Designing a two-helix binder for an archaeal GINS subunit domain

The target is a GINS subunit domain-containing protein from the TACK group of archaea; GINS proteins help drive the helicase that unwinds DNA for replication. The site poses a mixed chemical problem. Greasy leucines, an isoleucine and a tryptophan invite burial, yet arginines, aspartate and glutamates sit among them, so a binder must cover oily surface without stranding charge. The structures are computed models, and each verdict on binding is likewise a prediction drawn from how a modelled interface scored; nothing here was measured.

Target sequence: MLLLPVLDEKDMKLLELVERVDVVIKEDIGSSDLLEWKLIKGNRVKIPLWLLEILERRNLVEVQERMDLRYLDSLVLEEKSSLRPVQISEQLFRWARETINELKNYPERATELERAKVDLDDILRARLGKLVKYASFQGPEIALEKFSDRLNPEEALLFRSILSLIKHYSGILRGVSGDNRRAKDSG

Starting binder, a 63-residue minibinder: MSEEEKKALEKAAEHLKELEDLMVEYREFLRSGNADDGEIAEIIGEARKFIKNVDEIARLFSR

Computed backbone of the complex, before any changes:
Amino acid sequence: MLLLPVLDEKDMKLLELVERVDVVIKEDIGSSDLLEWKLIKGNRVKIPLWLLEILERRNLVEVQERMDLRYLDSLVLEEKSSLRPVQISEQLFRWARETINELKNYPERATELERAKVDLDDILRARLGKLVKYASFQGPEIALEKFSDRLNPEEALLFRSILSLIKHYSGILRGVSGDNRRAKDSG
Amino acid sequence: MSEEEKKALEKAAEHLKELEDLMVEYREFLRSGNADDGEIAEIIGEARKFIKNVDEIARLFSR
Repeated sequence: MLLLPVLDEKDMKLLELVERVDVVIKEDIGSSDLLEWKLIKGNRVKIPLWLLEILERRNLVEVQERMDLRYLDSLVLEEKSSLRPVQISEQLFRWARETINELKNYPERATELERAKVDLDDILRARLGKLVKYASFQGPEIALEKFSDRLNPEEALLFRSILSLIKHYSGILRGVSGDNRRAKDSG
Repeated sequence: MSEEEKKALEKAAEHLKELEDLMVEYREFLRSGNADDGEIAEIIGEARKFIKNVDEIARLFSR
């Protein structure tokens, strides 16, 4: 049994590049029926992050705001009280990181910055603890199927990696062959 | 935007539509519980090809 490839920073960025972001178009760019894009001045559209990076540098779009820091407070409480990962947006962690990075530019909001960091850490730790717990259950592939809409792709990959490690070491501790069991048990 | 830049953007969009379709398949494999480690690694490896194209095109627009 081989471990899944470990995601590096480039792999994580790849998974983020296809996430959609709400924007308002500031100047006519064009349309594509194939891609269902209507990038016309005044339109509100959802575009992928890779396109946002291009258009924002040219001042062609304006990102529409969304993250409420009080949502993180409530999510911490719900995550700590739930046995299963709380249903969250796939974009939550990217939005939280971006909000934290922006708050660094406003020294007068240092209390909000610190609270957001603590909340994000608490959410991450609580979710990780649940993933490890469920990876130890009998039939963990069934657990992954039941959780599929509660995990982002990175968490699903992490869960599979944890499962592989647990199965590997459990196999070592129990022995790898029933045929060798007679030799061991004779003592 | 120049006509050259519009064509480059359309070409990038075609590559990234393929990347988006691949990411849907990736999510399906992760959710199914049936995909093995090799299949997941292959999907990630193919996705990296498309990201190199996006990075190159993004660099053209940064100037």

On the target, the oily part of the site includes Leu14, Leu17, Leu34, Leu35, Trp50 and Ile54. The charged part includes Asp11, Arg20, Glu36, Arg57, Arg58, Glu90 and Arg160. The binder is two helices joined by a short loop near residues 32 to 36. Its starting sequence gave no reliable placement on the target, so no contact could be trusted at the outset. Each variant below was compared with the baseline, meaning the best design up to that point.

Variant 1 carried L16V, in the middle of the binder's first helix. It ranked level with the baseline, which stayed as it was. Valine is a shorter oily side chain than leucine, but neither version settled into a dependable modelled position, so there were no contacts with which to explain the result.

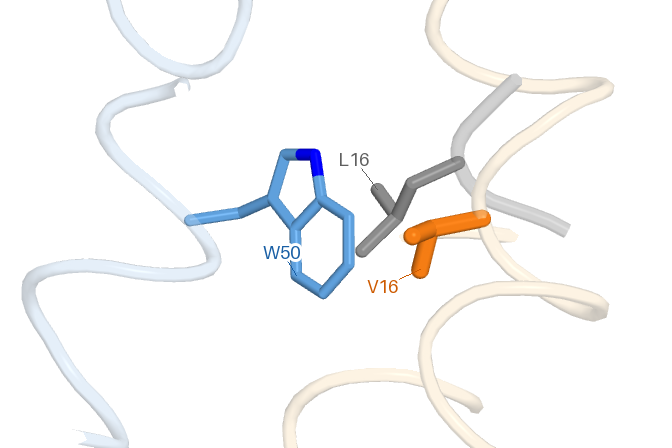
L16V beside the target's Trp50, with the old side chain in gray, the new one in orange and the target residue in blue. Only one of the repeated predictions is pictured each time, with dashes for its possible hydrogen bonds; the text counts only contacts that most of the models share.

Variant 2 carried A12F, one helical turn before position 16. It too ranked about level, and Ala12 was kept. The change swapped a very small side chain for a large aromatic one, yet the binder's placement remained uncertain both before and after. The models therefore could not say whether Phe12 met the target at all.

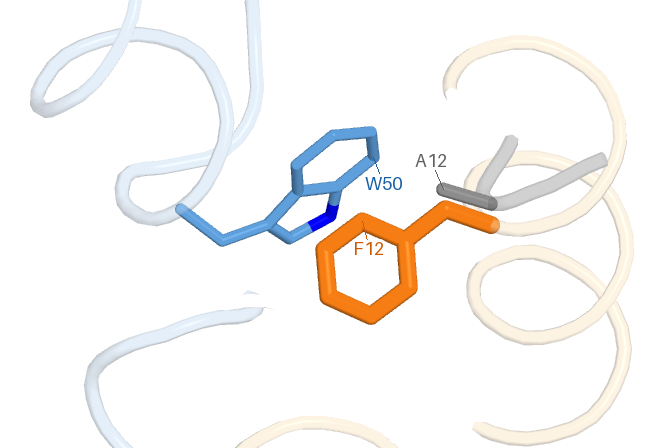
A12F on the binder, shown with the target's Trp50.

Variant 3 carried M1D, at the loose start of the chain. The ranking was essentially unchanged, and Met1 stayed. An oily side chain had become a negatively charged one, but again neither model offered a trustworthy interface, and the result had no structural explanation.

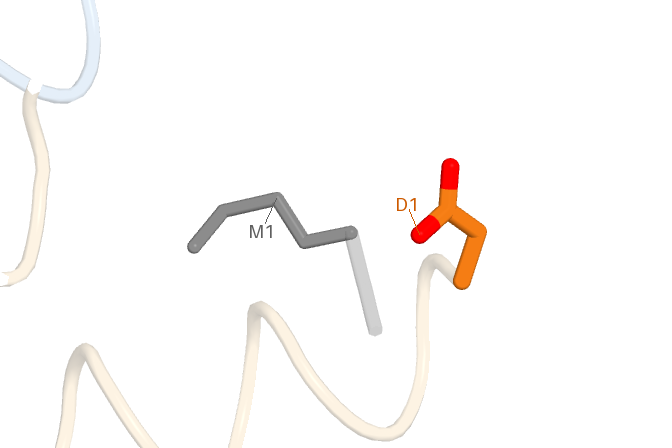
M1D, with the old binder laid onto the new pose; no target residue is close enough to be drawn.

Variant 4 carried L16S, and it ranked higher than the baseline. The change was carried forward. Leu16 had no dependable contact, whereas Ser16 hydrogen-bonded to the target's Trp50 and also rested against it, in a model that now placed the binder with confidence. A likely reason is that serine is small and polar, so it could offer a hydrogen bond that neither leucine nor valine can make through its side chain.

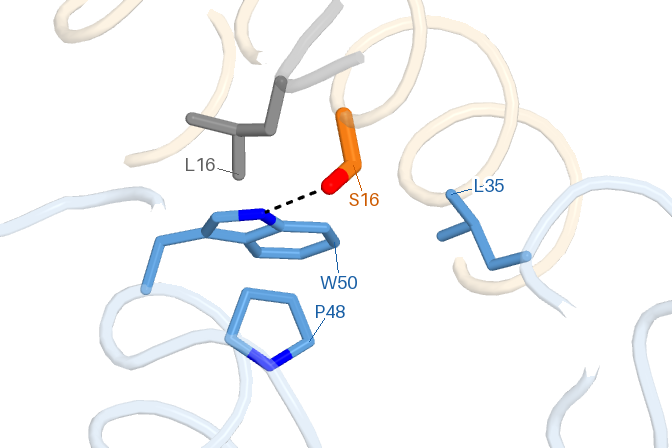
L16S on the binder, with the target's Leu35, Pro48 and Trp50.

Variant 5 paired D36E in the loop with F61M near the end of the second helix. It ranked about the same, and neither change was kept. Residue 36 had no lasting contact with the target in either form. Phe61 had lain against the target's Ile54, and Met61 lost that contact, though the backbone hydrogen bond from residue 61 to Arg58 survived. The aromatic ring was perhaps not essential here, since its loss left the prediction unmoved.

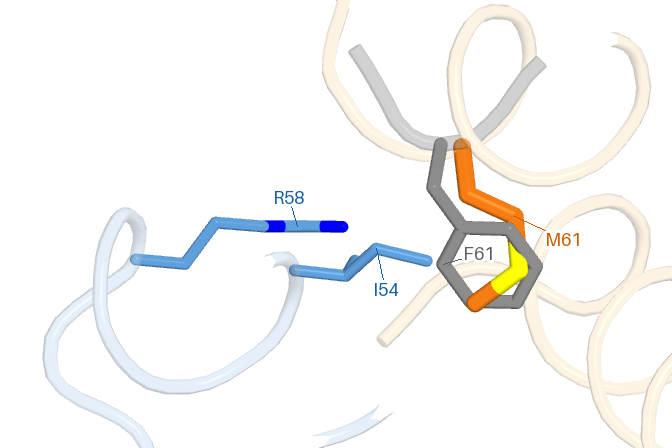
F61M on the binder, with the target's Ile54 and Arg58.

Variant 6 combined E5A, R27V and D37N, and it ranked far lower. The baseline was retained. Before the changes, Glu5 formed a salt bridge with the target's Arg58, while Arg27 formed one with Glu90 and lay against Pro153; Asp37 had no steady partner. Afterwards the model no longer gave a reliable interface. Removing two charged side chains that had opposite charges to meet may have contributed, but the three changes came together and their shares cannot be separated.

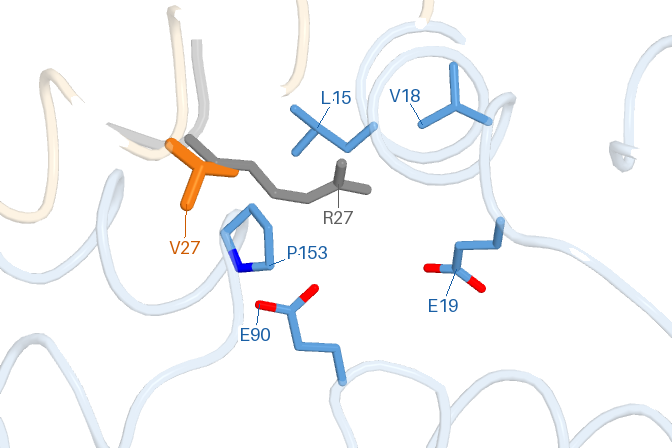
R27V, with the variant laid onto the earlier design's pose and the target's Leu15, Val18, Glu19, Glu90 and Pro153 drawn.

Variant 7 combined E5R, S16G and R48K. It ranked level with the baseline, so all three were dropped. Arg5 now sat near the target's Arg58 with the same charge, in place of a salt bridge. Gly16 only grazed Trp50 and had lost the hydrogen bond made by Ser16. Lys48 gave up the salt bridge Arg48 had made with Asp11 and rested on Leu14 instead. Elsewhere, Gly33 gained a backbone hydrogen bond to Arg160 and Ala47 met Leu14, while Glu14 left Leu34. These gains may have offset the losses, though the bundle cannot show it.

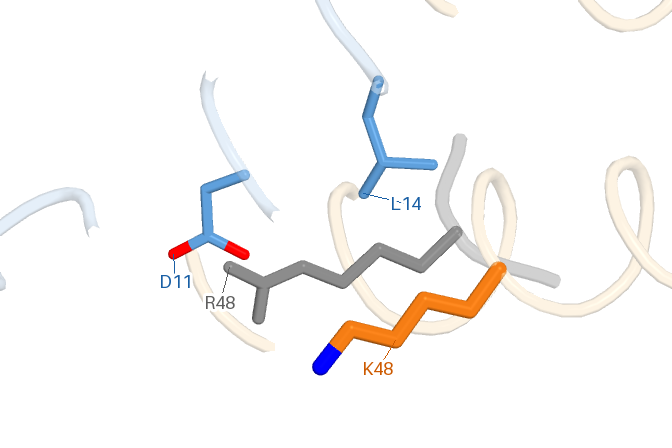
R48K on the binder, with the target's Asp11 and Leu14.

Variant 8 combined E5W, Y26L and R27K, and its ranking hardly moved. None was adopted. Trp5 exchanged the salt bridge with the target's Arg58 for contact against the same residue. Tyr26 had only brushed Leu15 and Leu157, and Leu26 only brushed Leu15. Lys27 kept both the salt bridge with Glu90 and the contact with Pro153. Lysine carries the same positive charge as arginine, which probably explains why that part of the interface held.

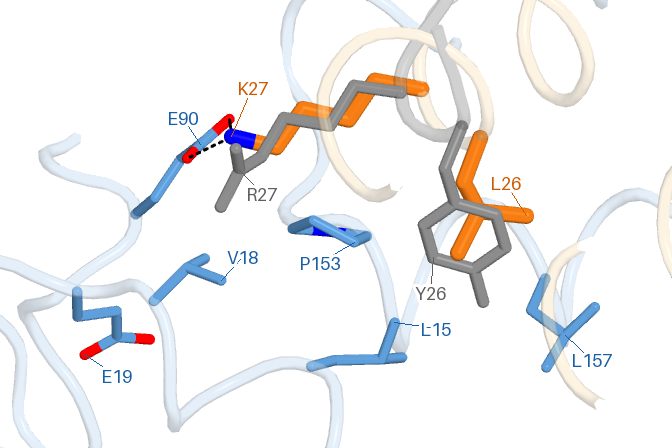
R27K and Y26L on the binder, with the target's Leu15, Val18, Glu19, Glu90, Pro153 and Leu157.

Variant 9 carried A58N alone, in the second helix. It ranked about the same, and Ala58 remained. Alanine had made light contact with the target's Ile54 and Arg57; asparagine touched only Ile54, and just as lightly. The polar side chain found no hydrogen bond in the model, which fits the absence of any gain.

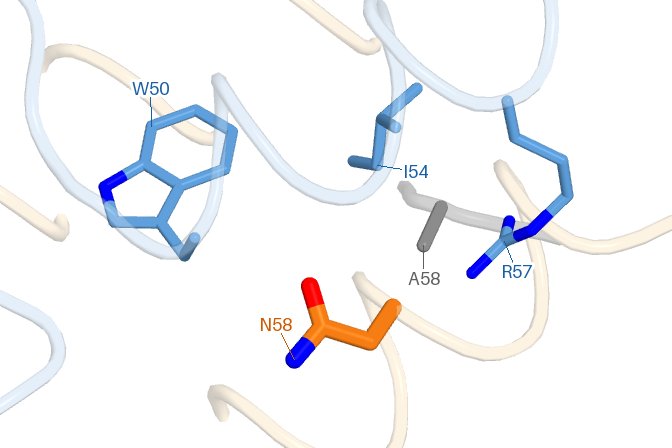
A58N on the binder, with the target's Trp50, Ile54 and Arg57.

Variant 10 combined A13E, K17R and R31S. It ranked level, and the baseline stood. Glu13 kept Ala13's contacts with the target's Leu35 and Trp37 and added a salt bridge with Arg20. Arg17 paired with Glu36 but sat near the like-charged Arg20, where Lys17 had rested on Leu34. Ser31 lost Arg31's salt bridge with Glu90 and its contacts at Ser148 and Leu151, keeping only a backbone hydrogen bond, now to Arg160. Glu10 gained a hydrogen bond to Ser32, while Glu14 and Phe61 each lost a contact. New charge pairing on one side may have balanced what was lost at position 31.

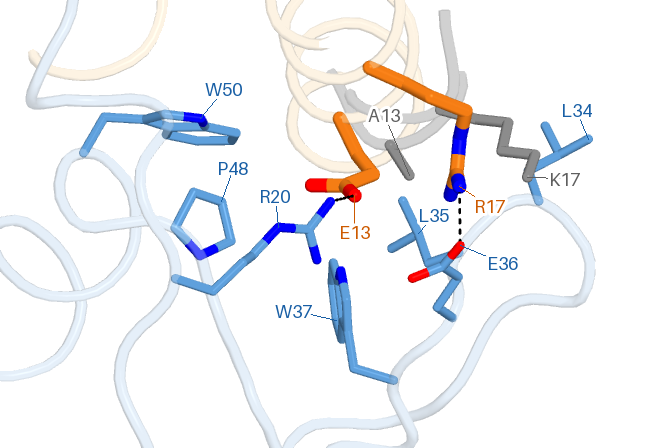
A13E and K17R on the binder, with the target's Arg20, Leu34, Leu35, Glu36, Trp37, Pro48 and Trp50.

Variant 11 carried A13Q by itself, and it ranked higher. Gln13 became part of the baseline. Like alanine, it rested on the target's Leu35 and Trp37, but its side chain also hydrogen-bonded to the backbone of Leu34 and Glu36. Nearby, Glu10 gained a hydrogen bond to Ser32 and contact with Leu34 and Leu35, while Glu14 lost its place on Leu34. The longer, uncharged polar side chain probably helped by reaching backbone groups that alanine could not.

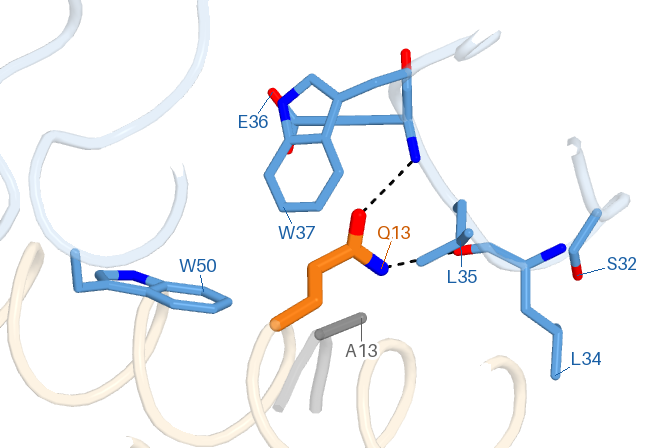
A13Q on the binder, with the target's Ser32, Leu34, Leu35, Glu36, Trp37 and Trp50.

Variant 12 combined M23L, D37N and I51A. It ranked higher, and all three were carried forward. The direct contacts do not readily explain why. Leu23 lay on the target's Leu15 just as Met23 had; Asn37 gave up a salt bridge with Arg160 and merely skimmed Pro5 and Val6; and Ala51 touched Leu14 and Leu17 more lightly than Ile51 had touched Leu14. Elsewhere, Leu30 gained contact with Pro153, and Ala58 with Ile54 and Arg57, while Leu9 lost Trp50. No single change can be credited.

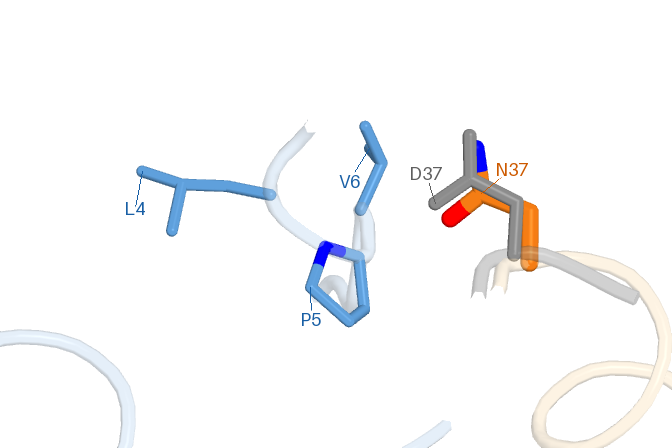
D37N, with the old binder laid onto the new pose and the target's Leu4, Pro5 and Val6 drawn.

Variant 13 combined K6R, L9K and I44L, and it ranked far lower. The baseline was kept. Lys6 had rested on the target's Ser32, Leu9 on Leu35, and Ile44 on Leu7, Asp11 and Leu15. After the changes no dependable interface remained. Putting a charged lysine where an oily leucine had met another leucine is a plausible cause, but the other two changes could have shared in the damage.

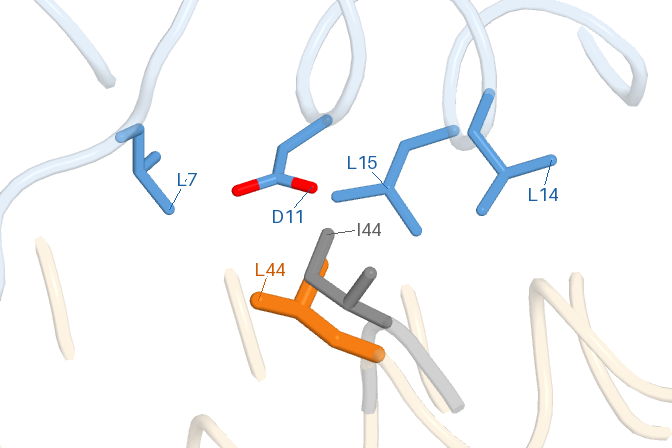
I44L on the binder, with the target's Leu7, Asp11, Leu14 and Leu15.

Variant 14 carried D55W, on the second helix. It ranked about level and was not adopted. Asp55 had paired with the target's Arg57 while sitting near the like-charged Glu53. Trp55 lay against Arg57 instead. Losing a salt bridge and a repulsion together may have roughly cancelled out.

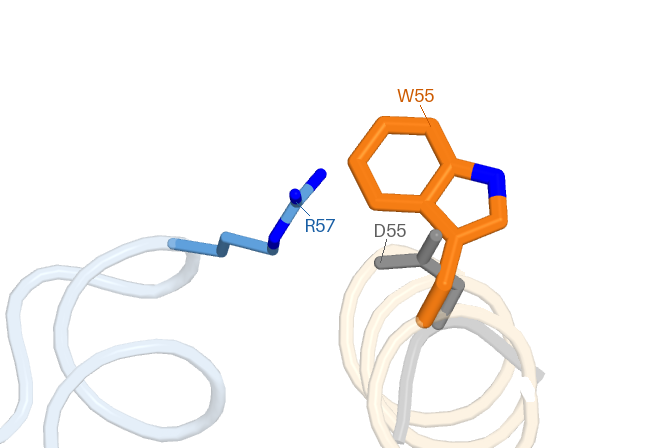
D55W on the binder, with the target's Arg57.

Variant 15 carried S62Y, close to the end of the chain. The prediction stayed about the same, and so did the baseline. Ser62 had only skimmed the target's Arg57 and Arg58, whereas Tyr62 rested more fully on Arg57. The contacts do not show why this larger aromatic surface brought no gain.

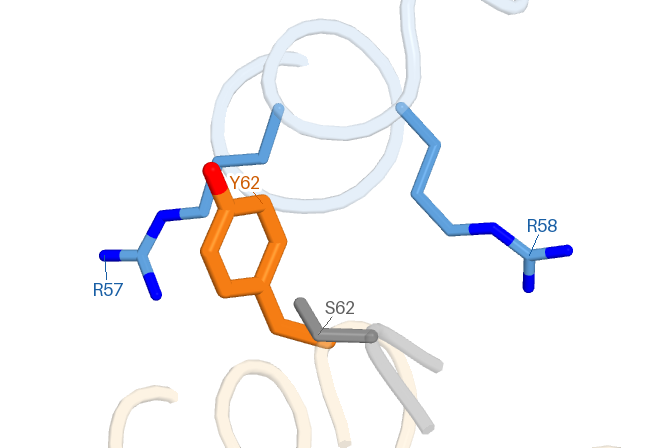
S62Y on the binder, with the target's Arg57 and Arg58.

Variant 16 carried V54I, and it ranked level with the baseline, leaving Val54 in place. Both side chains lay against the target's Trp50 and Ile54, and Gln13 picked up contact with Trp50. The two residues are similar in size and oiliness, which probably accounts for the small effect.

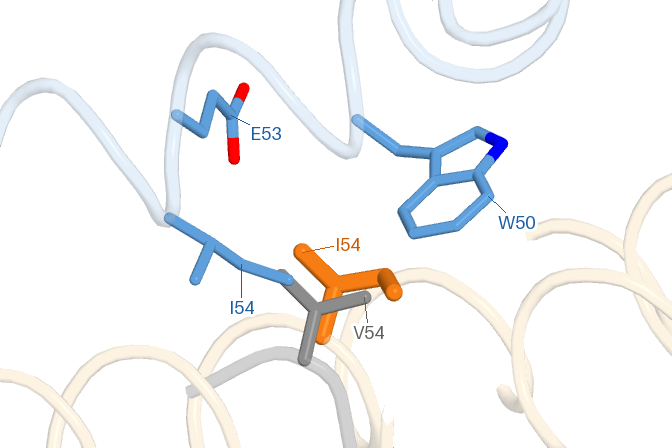
V54I on the binder, with the target's Trp50, Glu53 and Ile54.

Variant 17 paired G33P in the loop with A58M in the second helix. It ranked higher, and both were carried forward. Pro33 lay against the target's Glu141, where Gly33 had only grazed Arg160. Met58 reached Leu17, Trp50 and Glu53, replacing Ala58's contacts with Ile54 and Arg57. The whole pose shifted: Gln13 met Trp50, Ser32 and Ala35 gained backbone hydrogen bonds to Arg160, and Met1 lost its contacts with Ile29 and Gly30. Methionine's longer oily side chain plausibly suited this surface, but the benefit cannot be divided between the two changes.

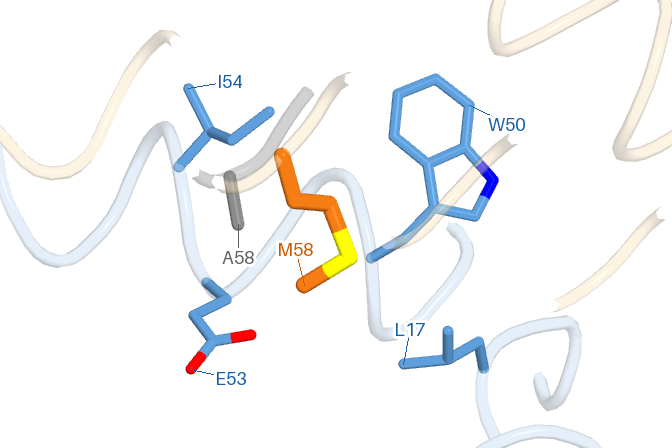
A58M, with the old binder laid onto the new pose and the target's Leu17, Trp50, Glu53 and Ile54 drawn.

That last variant was the best design overall, predicted to rank far higher than the starting sequence.

Final binder: MSEEEKKALEKAQEHSKELEDLLVEYREFLRSPNADNGEIAEIIGEARKFAKNVDEIMRLFSR

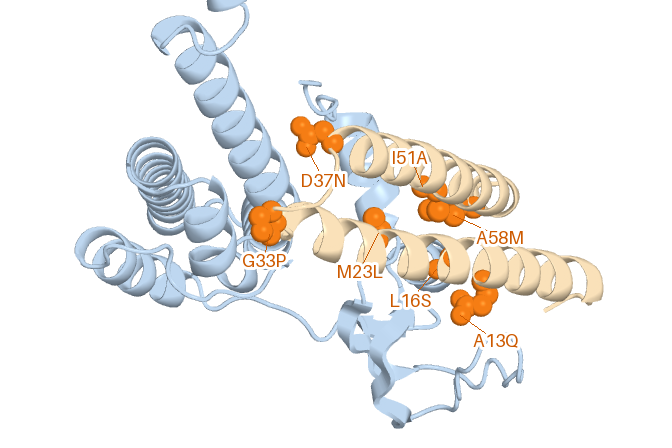
The whole final complex, with the target in pale blue, the binder in pale orange and the side chains that differ from the start as orange spheres.

The predictions favor a binder that covers the target's oily patch while answering the charges and exposed backbone around it. Around Trp50, they favor a small polar residue at position 16. Serine ranked higher than leucine, while valine did not, although glycine held level within a bundle, so the hydrogen bond may not be essential. At position 13, glutamine is the best supported choice, because it was tested alone and could meet both side chains and backbone. At position 58, a long oily side chain looks better suited than asparagine, though methionine's gain came alongside Pro33.

For the charged rim, the final model keeps Glu5 facing Arg58, Arg27 and Arg31 facing Glu90, and Arg48 facing Asp11. Position 27 appears to want a positive charge: lysine held level, and valine appeared only in a bundle that fell far. The others seem more forgiving, since replacements at 5, 31 and 48 also appeared in bundles that held level. Asn37 is harder to judge, having appeared in one bundle that fell and another that rose; in the final model it hydrogen-bonds to Ser164 and the backbone of Leu2.

What the predictions warn against is stripping away several charged partners at once, or placing a charge at oily position 9, though neither hazard was tested in isolation. Extra bulk at positions 54, 55 and 62 brought no predicted gain, so size alone is a poor guide here. A side chain needs a partner that suits its chemistry.